The binder covered an arginine-rich helix on a putative pre-16S rRNA nuclease from Pseudomonadota, along with the edge of a neighbouring strand and the target's N-terminal loop. All structures and effects described here came from a computer model and remain plausible but untested predictions.

Target sequence: MPELGTGATPATGRVGTPSTSGRQAADRVALGFDFGTRRIGVAVGSQASSGARPLCVIAAASGAQAWKRIGSLIDQWNPSVLVVGIARFPDGRPHAMTARCERFARQLQGRFGRTVARVDERYSSAVVGGAGARDDEAAAVILQQWLDQGGGA

Starting binder, a 92-residue minibinder: MLTRVERRLARRFRRSARFLIAAVDDPELRRAYKFPEPEDLWDYVEGGIESTGIEPEEVERFLRRYAGGRRPKTPLGRLYAFLRFLARILRR

Predicted starting complex, target first:
Amino acid sequence: MPELGTGATPATGRVGTPSTSGRQAADRVALGFDFGTRRIGVAVGSQASSGARPLCVIAAASGAQAWKRIGSLIDQWNPSVLVVGIARFPDGRPHAMTARCERFARQLQGRFGRTVARVDERYSSAVVGGAGARDDEAAAVILQQWLDQGGGA
Amino acid sequence: MLTRVERRLARRFRRSARFLIAAVDDPELRRAYKFPEPEDLWDYVEGGIESTGIEPEEVERFLRRYAGGRRPKTPLGRLYAFLRFLARILRR
């Protein structure tokens, strides 16, 4: 069930959402992604688990194997949302990787049919060039930013 | 009569078919769902097709059938072939 087909329009989420956020927040796991052309960092977290944690790094160059690995993680964690960092310069200008991150988010959405959320990330490994941060640690920063903004609540 | 490939694709895209058809010509709808250009919808469609496990050569034959017999090479051409398929199944 793709996110696109369930809501019809982005402004229609107001109906049918009773006051269940408090009870369901503990059960809503998210996976976060720091996309790169060579490696994809993955993190996991929820509002209930005290935030995001690094999970693993996937070799992106292996295409089909990378998608299979992502699918296995989705099967294991059953996330309600997939969070993708969109690389941007610190002033918000598009980075060379911005289009590739957006393409990854669209492919992820089409392939797995889960809700995909985007976080503008000015400090992703794609932007900072991996200066000491591991890809899955960067994914955890991305996911934590989304959780801090109220994601998953 | 739909082929086996067509039945699998129709099932996979059952919930998104009407959106895809509407979005290709509706820039505001596309932007709301982060598809600024029509060809960006192909990224979503390609992912869905790949998730079915249909062999790549079968996918190419399917797209060629809905592209008037020529293999569509661009994301936009491939998208329109797929949309023609979706329009056919929604008429039934």
């Amino acid at each position: 069930m793709p996110e696109l087909g369930t809501g019809a329009t982005p402004a229609t989420g107001r109906v049918g959402t009773p006051s269940t956020s408090g009870r369901q927040a503990a059960d809503r796991v998210a996976l976060g992604f720091d996309f790169g052309t060579r490696r994809i960092g993955v993190a996991v977290g929820s509002q209930a688990s005290s935030g995001a944690r690094p999970l693993c790094v996937i070799a992106a160059a292996s295409g089909a194997q990378a998608w299979k690995r992502i699918g296995s993680l989705i099967d294991q964690w059953n996330p309600s949302v997939l969070v993708v960092g969109i690389a941007r310069f610190p002033d918000g200008r598009p980075h060379a990787m911005t289009a590739r991150c957006e393409r990854f988010a669209r492919q992820l959405q089409g392939r797995f049919g889960r809700t995909v959320a985007r976080v503008d990330e000015r400090y992703s490994s794609a932007v900072v060039g991996g200066a000491g941060a591991r890809d899955d640690e960067a994914a955890a920063v991305i996911l934590q930013q989304w959780l801090d903004q109220g994601g998953g609540a | 009569m739909l082929t086996r490939v067509e039945r699998r694709l129709a099932r996979r895209f059952r919930r998104s078919a009407r959106f895809l058809i509407a979005a290709v010509d509706d820039p505001e709808l596309r932007r709301a769902y982060k598809f600024p250009e029509p060809e960006d919808l192909w990224d979503y469609v390609e992912g869905g097709i790949e998730s079915t496990g249909i062999e790549p050569e079968e996918v190419e034959r399917f797209l060629r059938r809905y592209a008037g017999g020529r293999r569509p090479k661009t994301p936009l051409g491939r998208l329109y072939a797929f949309l023609r398929f979706l329009a056919r199944i929604l008429r039934r």

At the start, the binder's third helix set Asp40, Asp43 and Glu50 against target Arg103, Arg106 and Arg111, while binder Phe19, Tyr33, Phe35 and Tyr44 gathered around target Leu4. Every mutation below was in the binder. Each variant was built on and compared with the reference, the best design up to that point.

The first variant, Asp40 to Glu with Glu50 to Asp, was predicted to bind far more weakly. Asp40 had formed a salt bridge with target Arg106, and Glu50 another with target Arg111. The variant could not be placed reliably on the target. Both charges were preserved, so side-chain length or shape probably mattered at one or both sites.

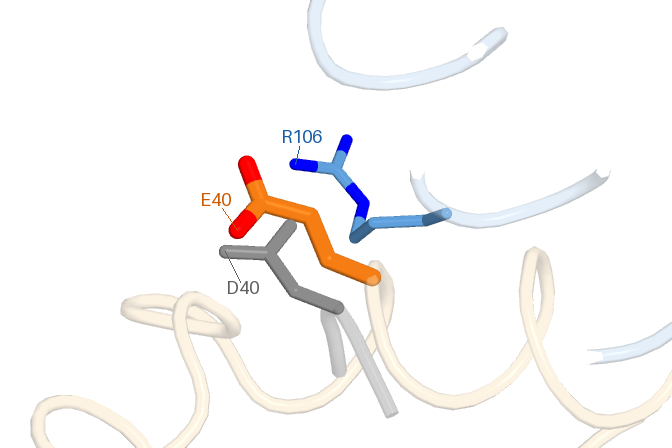
Asp40 to Glu beside target Arg106, with the old side chain in gray, the new one in orange and target residues in blue. These views use one predicted model apiece and draw its polar contacts as dashes; the text follows the consensus of the predictions, so the two can differ.

Predicted affinity fell with Ser16 to Met and Tyr33 to Trp. Ser16, in the first helix, had only grazed target Gly5, and methionine made no lasting contact. In the second helix, Tyr33 had rested on target Leu4, whereas the larger tryptophan lay against Thr6, possibly leaving the leucine less well covered.

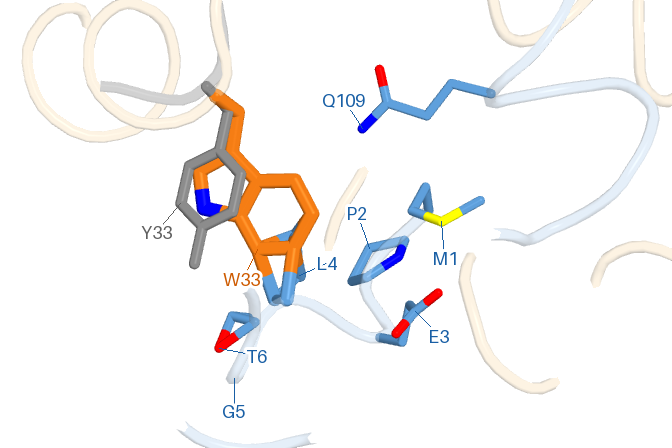
Tyr33 to Trp, with target Met1 to Thr6 and Gln109.

Phe19 to His together with Leu29 to Ile was expected to hurt. Histidine still touched target Leu4 from the first helix, position 29 stayed clear of the target, and the binder shifted. A more polar ring may have suited leucine less well, although the contacts did not settle the cause.

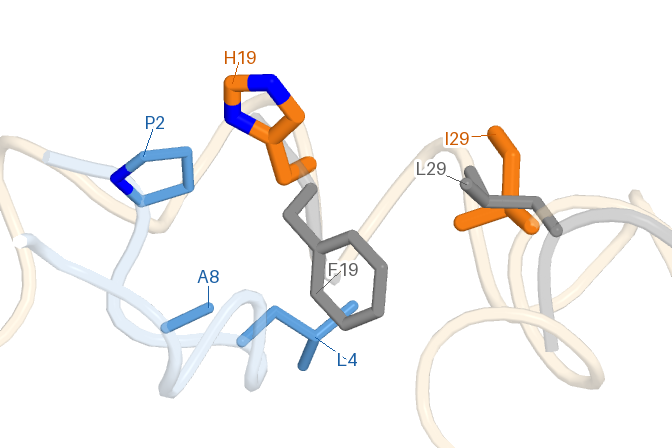
Phe19 to His and Leu29 to Ile, with target Pro2, Leu4 and Ala8.

With Arg12 to Thr and Phe19 to Tyr, predicted affinity dropped sharply. Arg12 had reached from the first helix to hydrogen-bond with the backbone of target Gly110, and Phe19 had touched Leu4. The model found no dependable binding arrangement. Threonine was probably too short to replace the arginine.

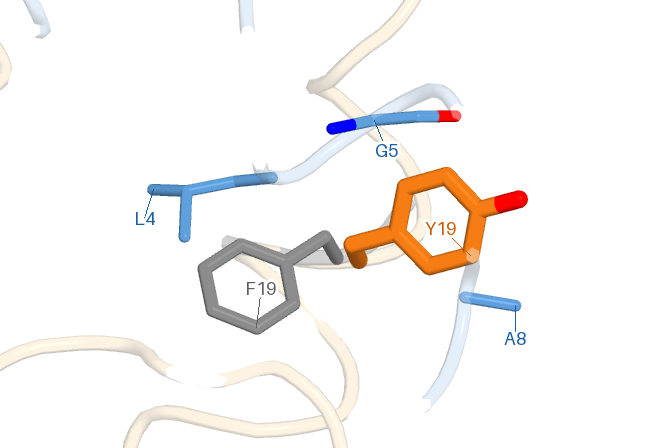
Phe19 to Tyr overlaid on the reference pose, with target Leu4, Gly5 and Ala8.

The variant carrying Tyr33 to Asn and Asp40 to Trp was predicted to bind much more weakly, and its position on the target was uncertain. It gave up both a ring that had covered target Leu4 and an acid that had paired with target Arg106. Either loss could have been responsible.

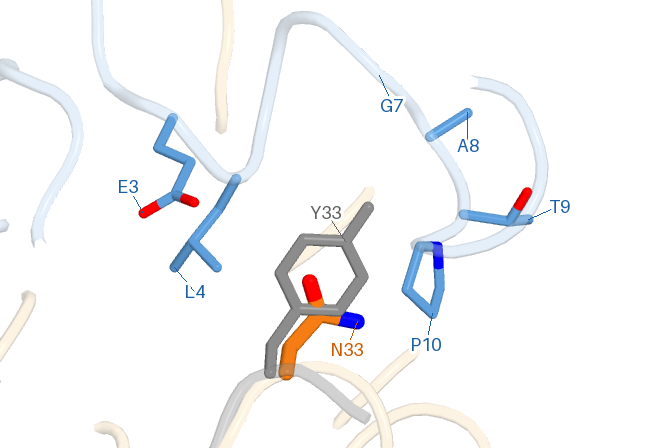
Tyr33 to Asn overlaid on the reference pose, with target Glu3, Leu4 and Gly7 to Pro10.

Glu50 to Gln with Ser51 to Ala was expected to help, and this variant became the reference. Both third-helix positions faced target Arg111. Glutamine replaced the salt bridge with a hydrogen bond, and alanine kept the contact serine had made. A negative charge was evidently dispensable here. Alanine may also have steadied the helix, but the two contributions could not be separated.

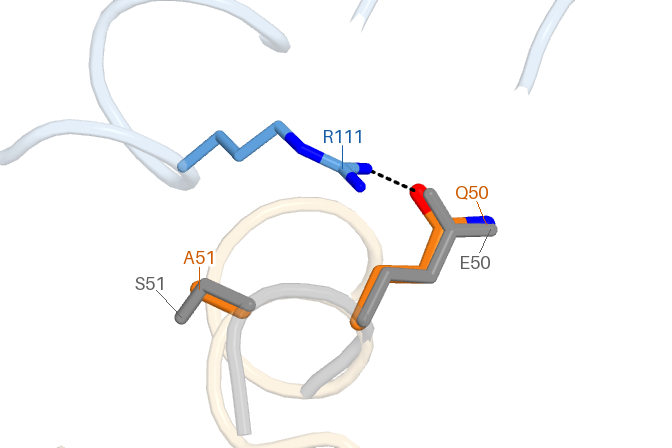
Glu50 to Gln and Ser51 to Ala beside target Arg111.

Arg15 to Pro and Tyr44 to Phe brought a steep fall in predicted affinity. Arg15 had merely brushed target Pro2, and proline lost that contact. Tyr44 had spanned target Leu4, Gln109 and Gly110, while phenylalanine kept only the last two. The lost contact may have counted, but proline, which lacks a backbone amide hydrogen, could also have disrupted the first helix.

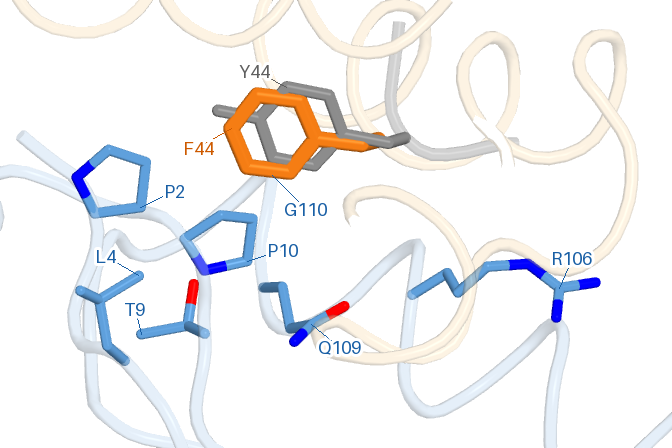
Tyr44 to Phe, with target residues including Leu4, Arg106, Gln109 and Gly110.

Asp43 to Asn paired with Ala51 to Arg was expected to hurt badly. Asp43 had formed salt bridges with target Arg103 and Arg106, and Ala51 had sat against Arg111. No trustworthy complex emerged. Removing an acid and adding a base plausibly made the binder a poor match for this positive surface.

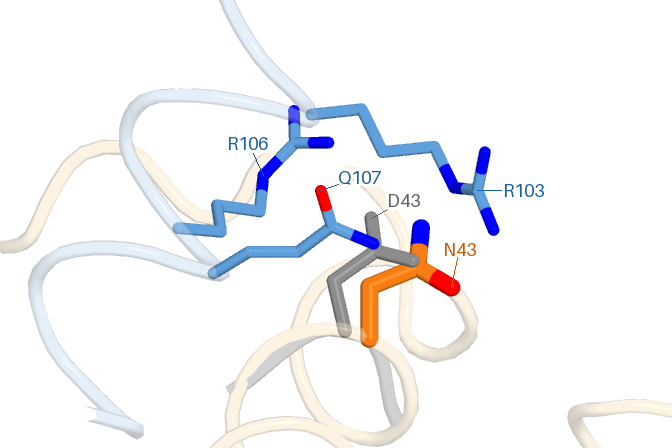
Asp43 to Asn overlaid on the reference pose, with target Arg103, Arg106 and Gln107.

Predicted affinity fell a long way with Tyr44 to Ile and Gly47 to Val, and the binder's placement was unresolved. Isoleucine removed the ring that had linked target Leu4 to the target helix. Gly47 had lain in faint contact with target Gln107, Gly110 and Arg111, where a branched side chain may have held the helices apart.

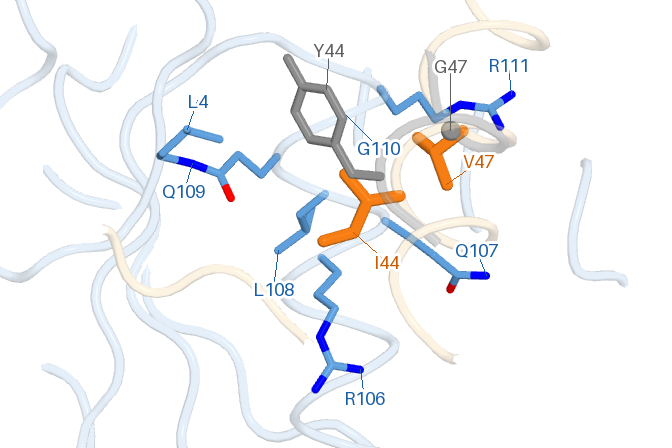
Tyr44 to Ile and Gly47 to Val overlaid on the reference pose, with target Leu4 and Arg106 to Arg111.

The combination of Lys34 to His and Arg65 to Lys was predicted to bind more tightly and took over as the reference. In a binder loop, Lys34 had touched target Arg118 and made a backbone hydrogen bond to Arg106. Histidine kept both and added contact with target Ala11 as the binder shifted. A mostly neutral ring may have suited the nearby arginines better than lysine did. Position 65, in the fourth helix, made no regular target contact either way, though an indirect effect remained possible.

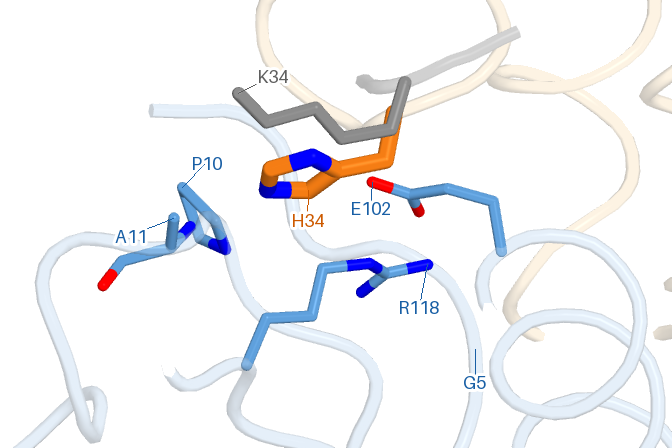
Lys34 to His, with target Gly5, Pro10, Ala11, Glu102 and Arg118.

Arg12 to Lys with Phe19 to Tyr left predicted affinity about the same, so the reference stood. Arg12 had by then been hydrogen-bonding to the backbones of target Gly110 and Arg111, and lysine kept only the latter bond. Tyrosine touched target Met1 instead of Leu4, the binder moved, and the backbone bond between binder Gly48 and target Gly110 disappeared. The contacts did not explain why these losses cost so little.

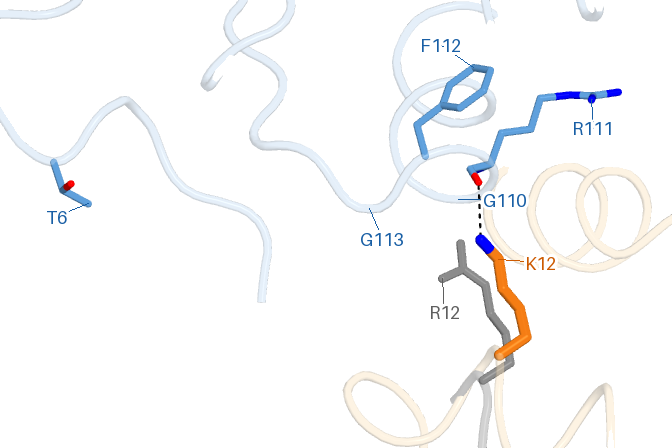
Arg12 to Lys, with target Thr6 and Gly110 to Gly113.

Arg12 to Gln and Gly48 to Leu were together expected to hurt. Glutamine lost the arginine's hydrogen bonds to the target backbone. Leucine preserved the backbone bond to target Gly110 and also leaned on that residue, while binder Gln50 settled against target Arg111 in a shifted pose. These gains apparently failed to offset the loss at position 12.

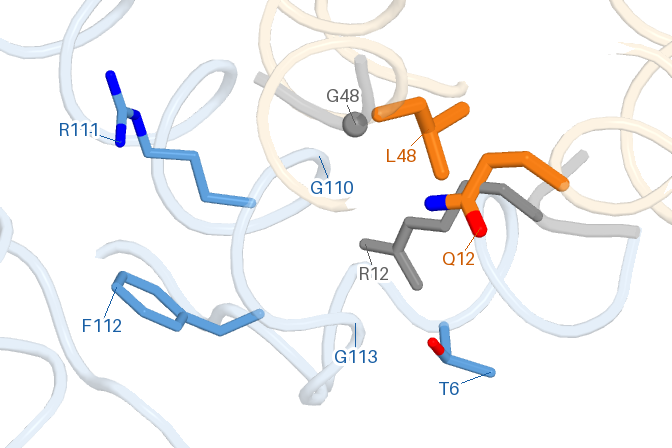
Gly48 to Leu and Arg12 to Gln, with target Thr6 and Gly110 to Gly113.

For Tyr33 to Glu with Asp43 to Glu, the model predicted far weaker binding. In this reference Tyr33 lay against target Pro2 and Thr9, and glutamate lost hold of the loop. The binder shifted, and Glu43 formed salt bridges with both target Arg103 and Arg106, where Asp43 had bridged only to Arg106. That gain suggested the missing ring was the larger problem.

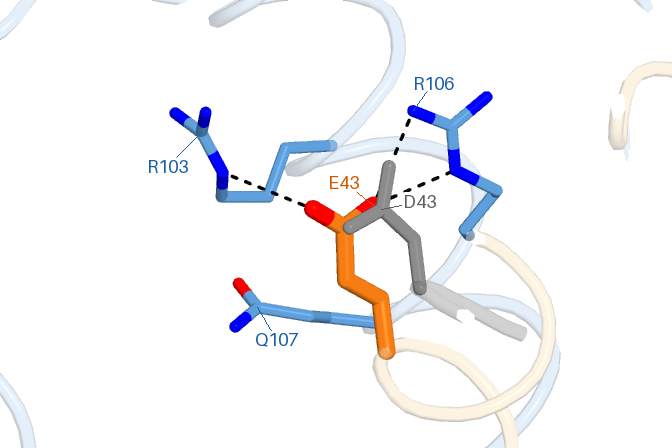
Asp43 to Glu, with target Arg103, Arg106 and Gln107.

Predicted affinity fell with Arg12 to Asn and Phe19 to Tyr. Asparagine lost the bonds to target Gly110 and Arg111 and only skimmed Ala8, while tyrosine left Leu4 without finding another partner. This variant differed from the earlier Lys12 variant only at position 12, suggesting that a long, positive side chain served better there.

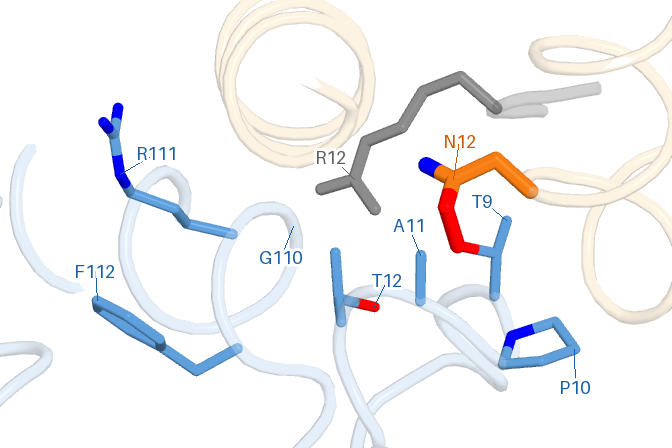
Arg12 to Asn, with target Thr9 to Thr12 and Gly110 to Phe112.

Phe19 to Leu with Phe35 to Val was predicted to bind much more weakly. Both rings had contacted target Leu4, and Phe35, in the binder loop, had also lain against Arg106. The variant had no reliable docking position, perhaps because the smaller side chains could not fill the space around the leucine.

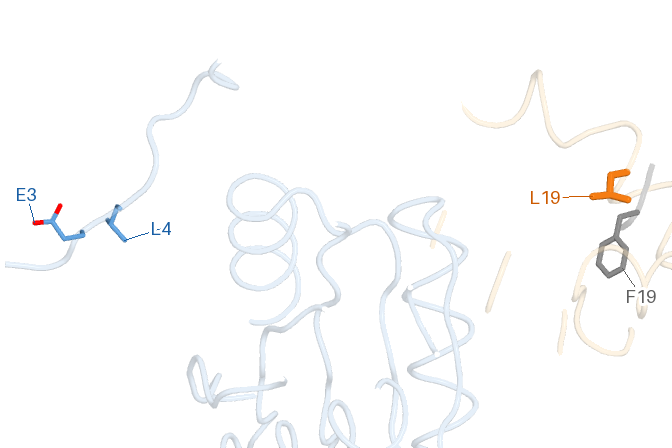
Phe19 to Leu, with target Glu3 and Leu4.

The best design overall carried Lys34 to His, Glu50 to Gln, Ser51 to Ala and Arg65 to Lys. It was predicted to bind far more tightly than the starting binder, with a confidently modelled interface.

Final binder: MLTRVERRLARRFRRSARFLIAAVDDPELRRAYHFPEPEDLWDYVEGGIQATGIEPEEVERFLRKYAGGRRPKTPLGRLYAFLRFLARILRR

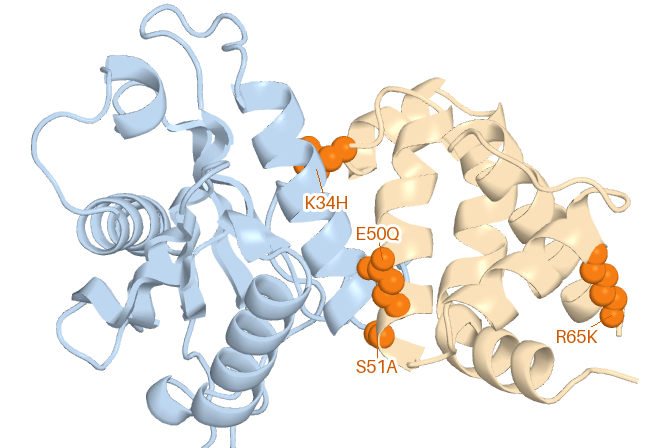
The final complex, with the target in pale blue, the binder in pale orange and side chains that differ from the start as orange spheres.

Because mutations came in pairs, most single-position preferences remained inferences. The predictions favored aromatic binder residues around the target's N-terminal loop: Phe19, Phe35 and Tyr44 on Leu4, and Tyr33 on Pro2 and Thr9. They favored aspartates at binder positions 40 and 43 facing target Arg106 and Arg103, but neutral Gln50 and small Ala51 at target Arg111, and His34 beside target Ala11 and Arg118. Near target Gly110 and Arg111, they favored a long, basic residue at binder position 12 and a close backbone approach through Gly47 and Gly48. Variants that stripped away the rings, removed the acids at 40 or 43, shortened residue 12, added bulk at 47 or positive charge at 51, or put proline in the first helix were all predicted to bind more weakly.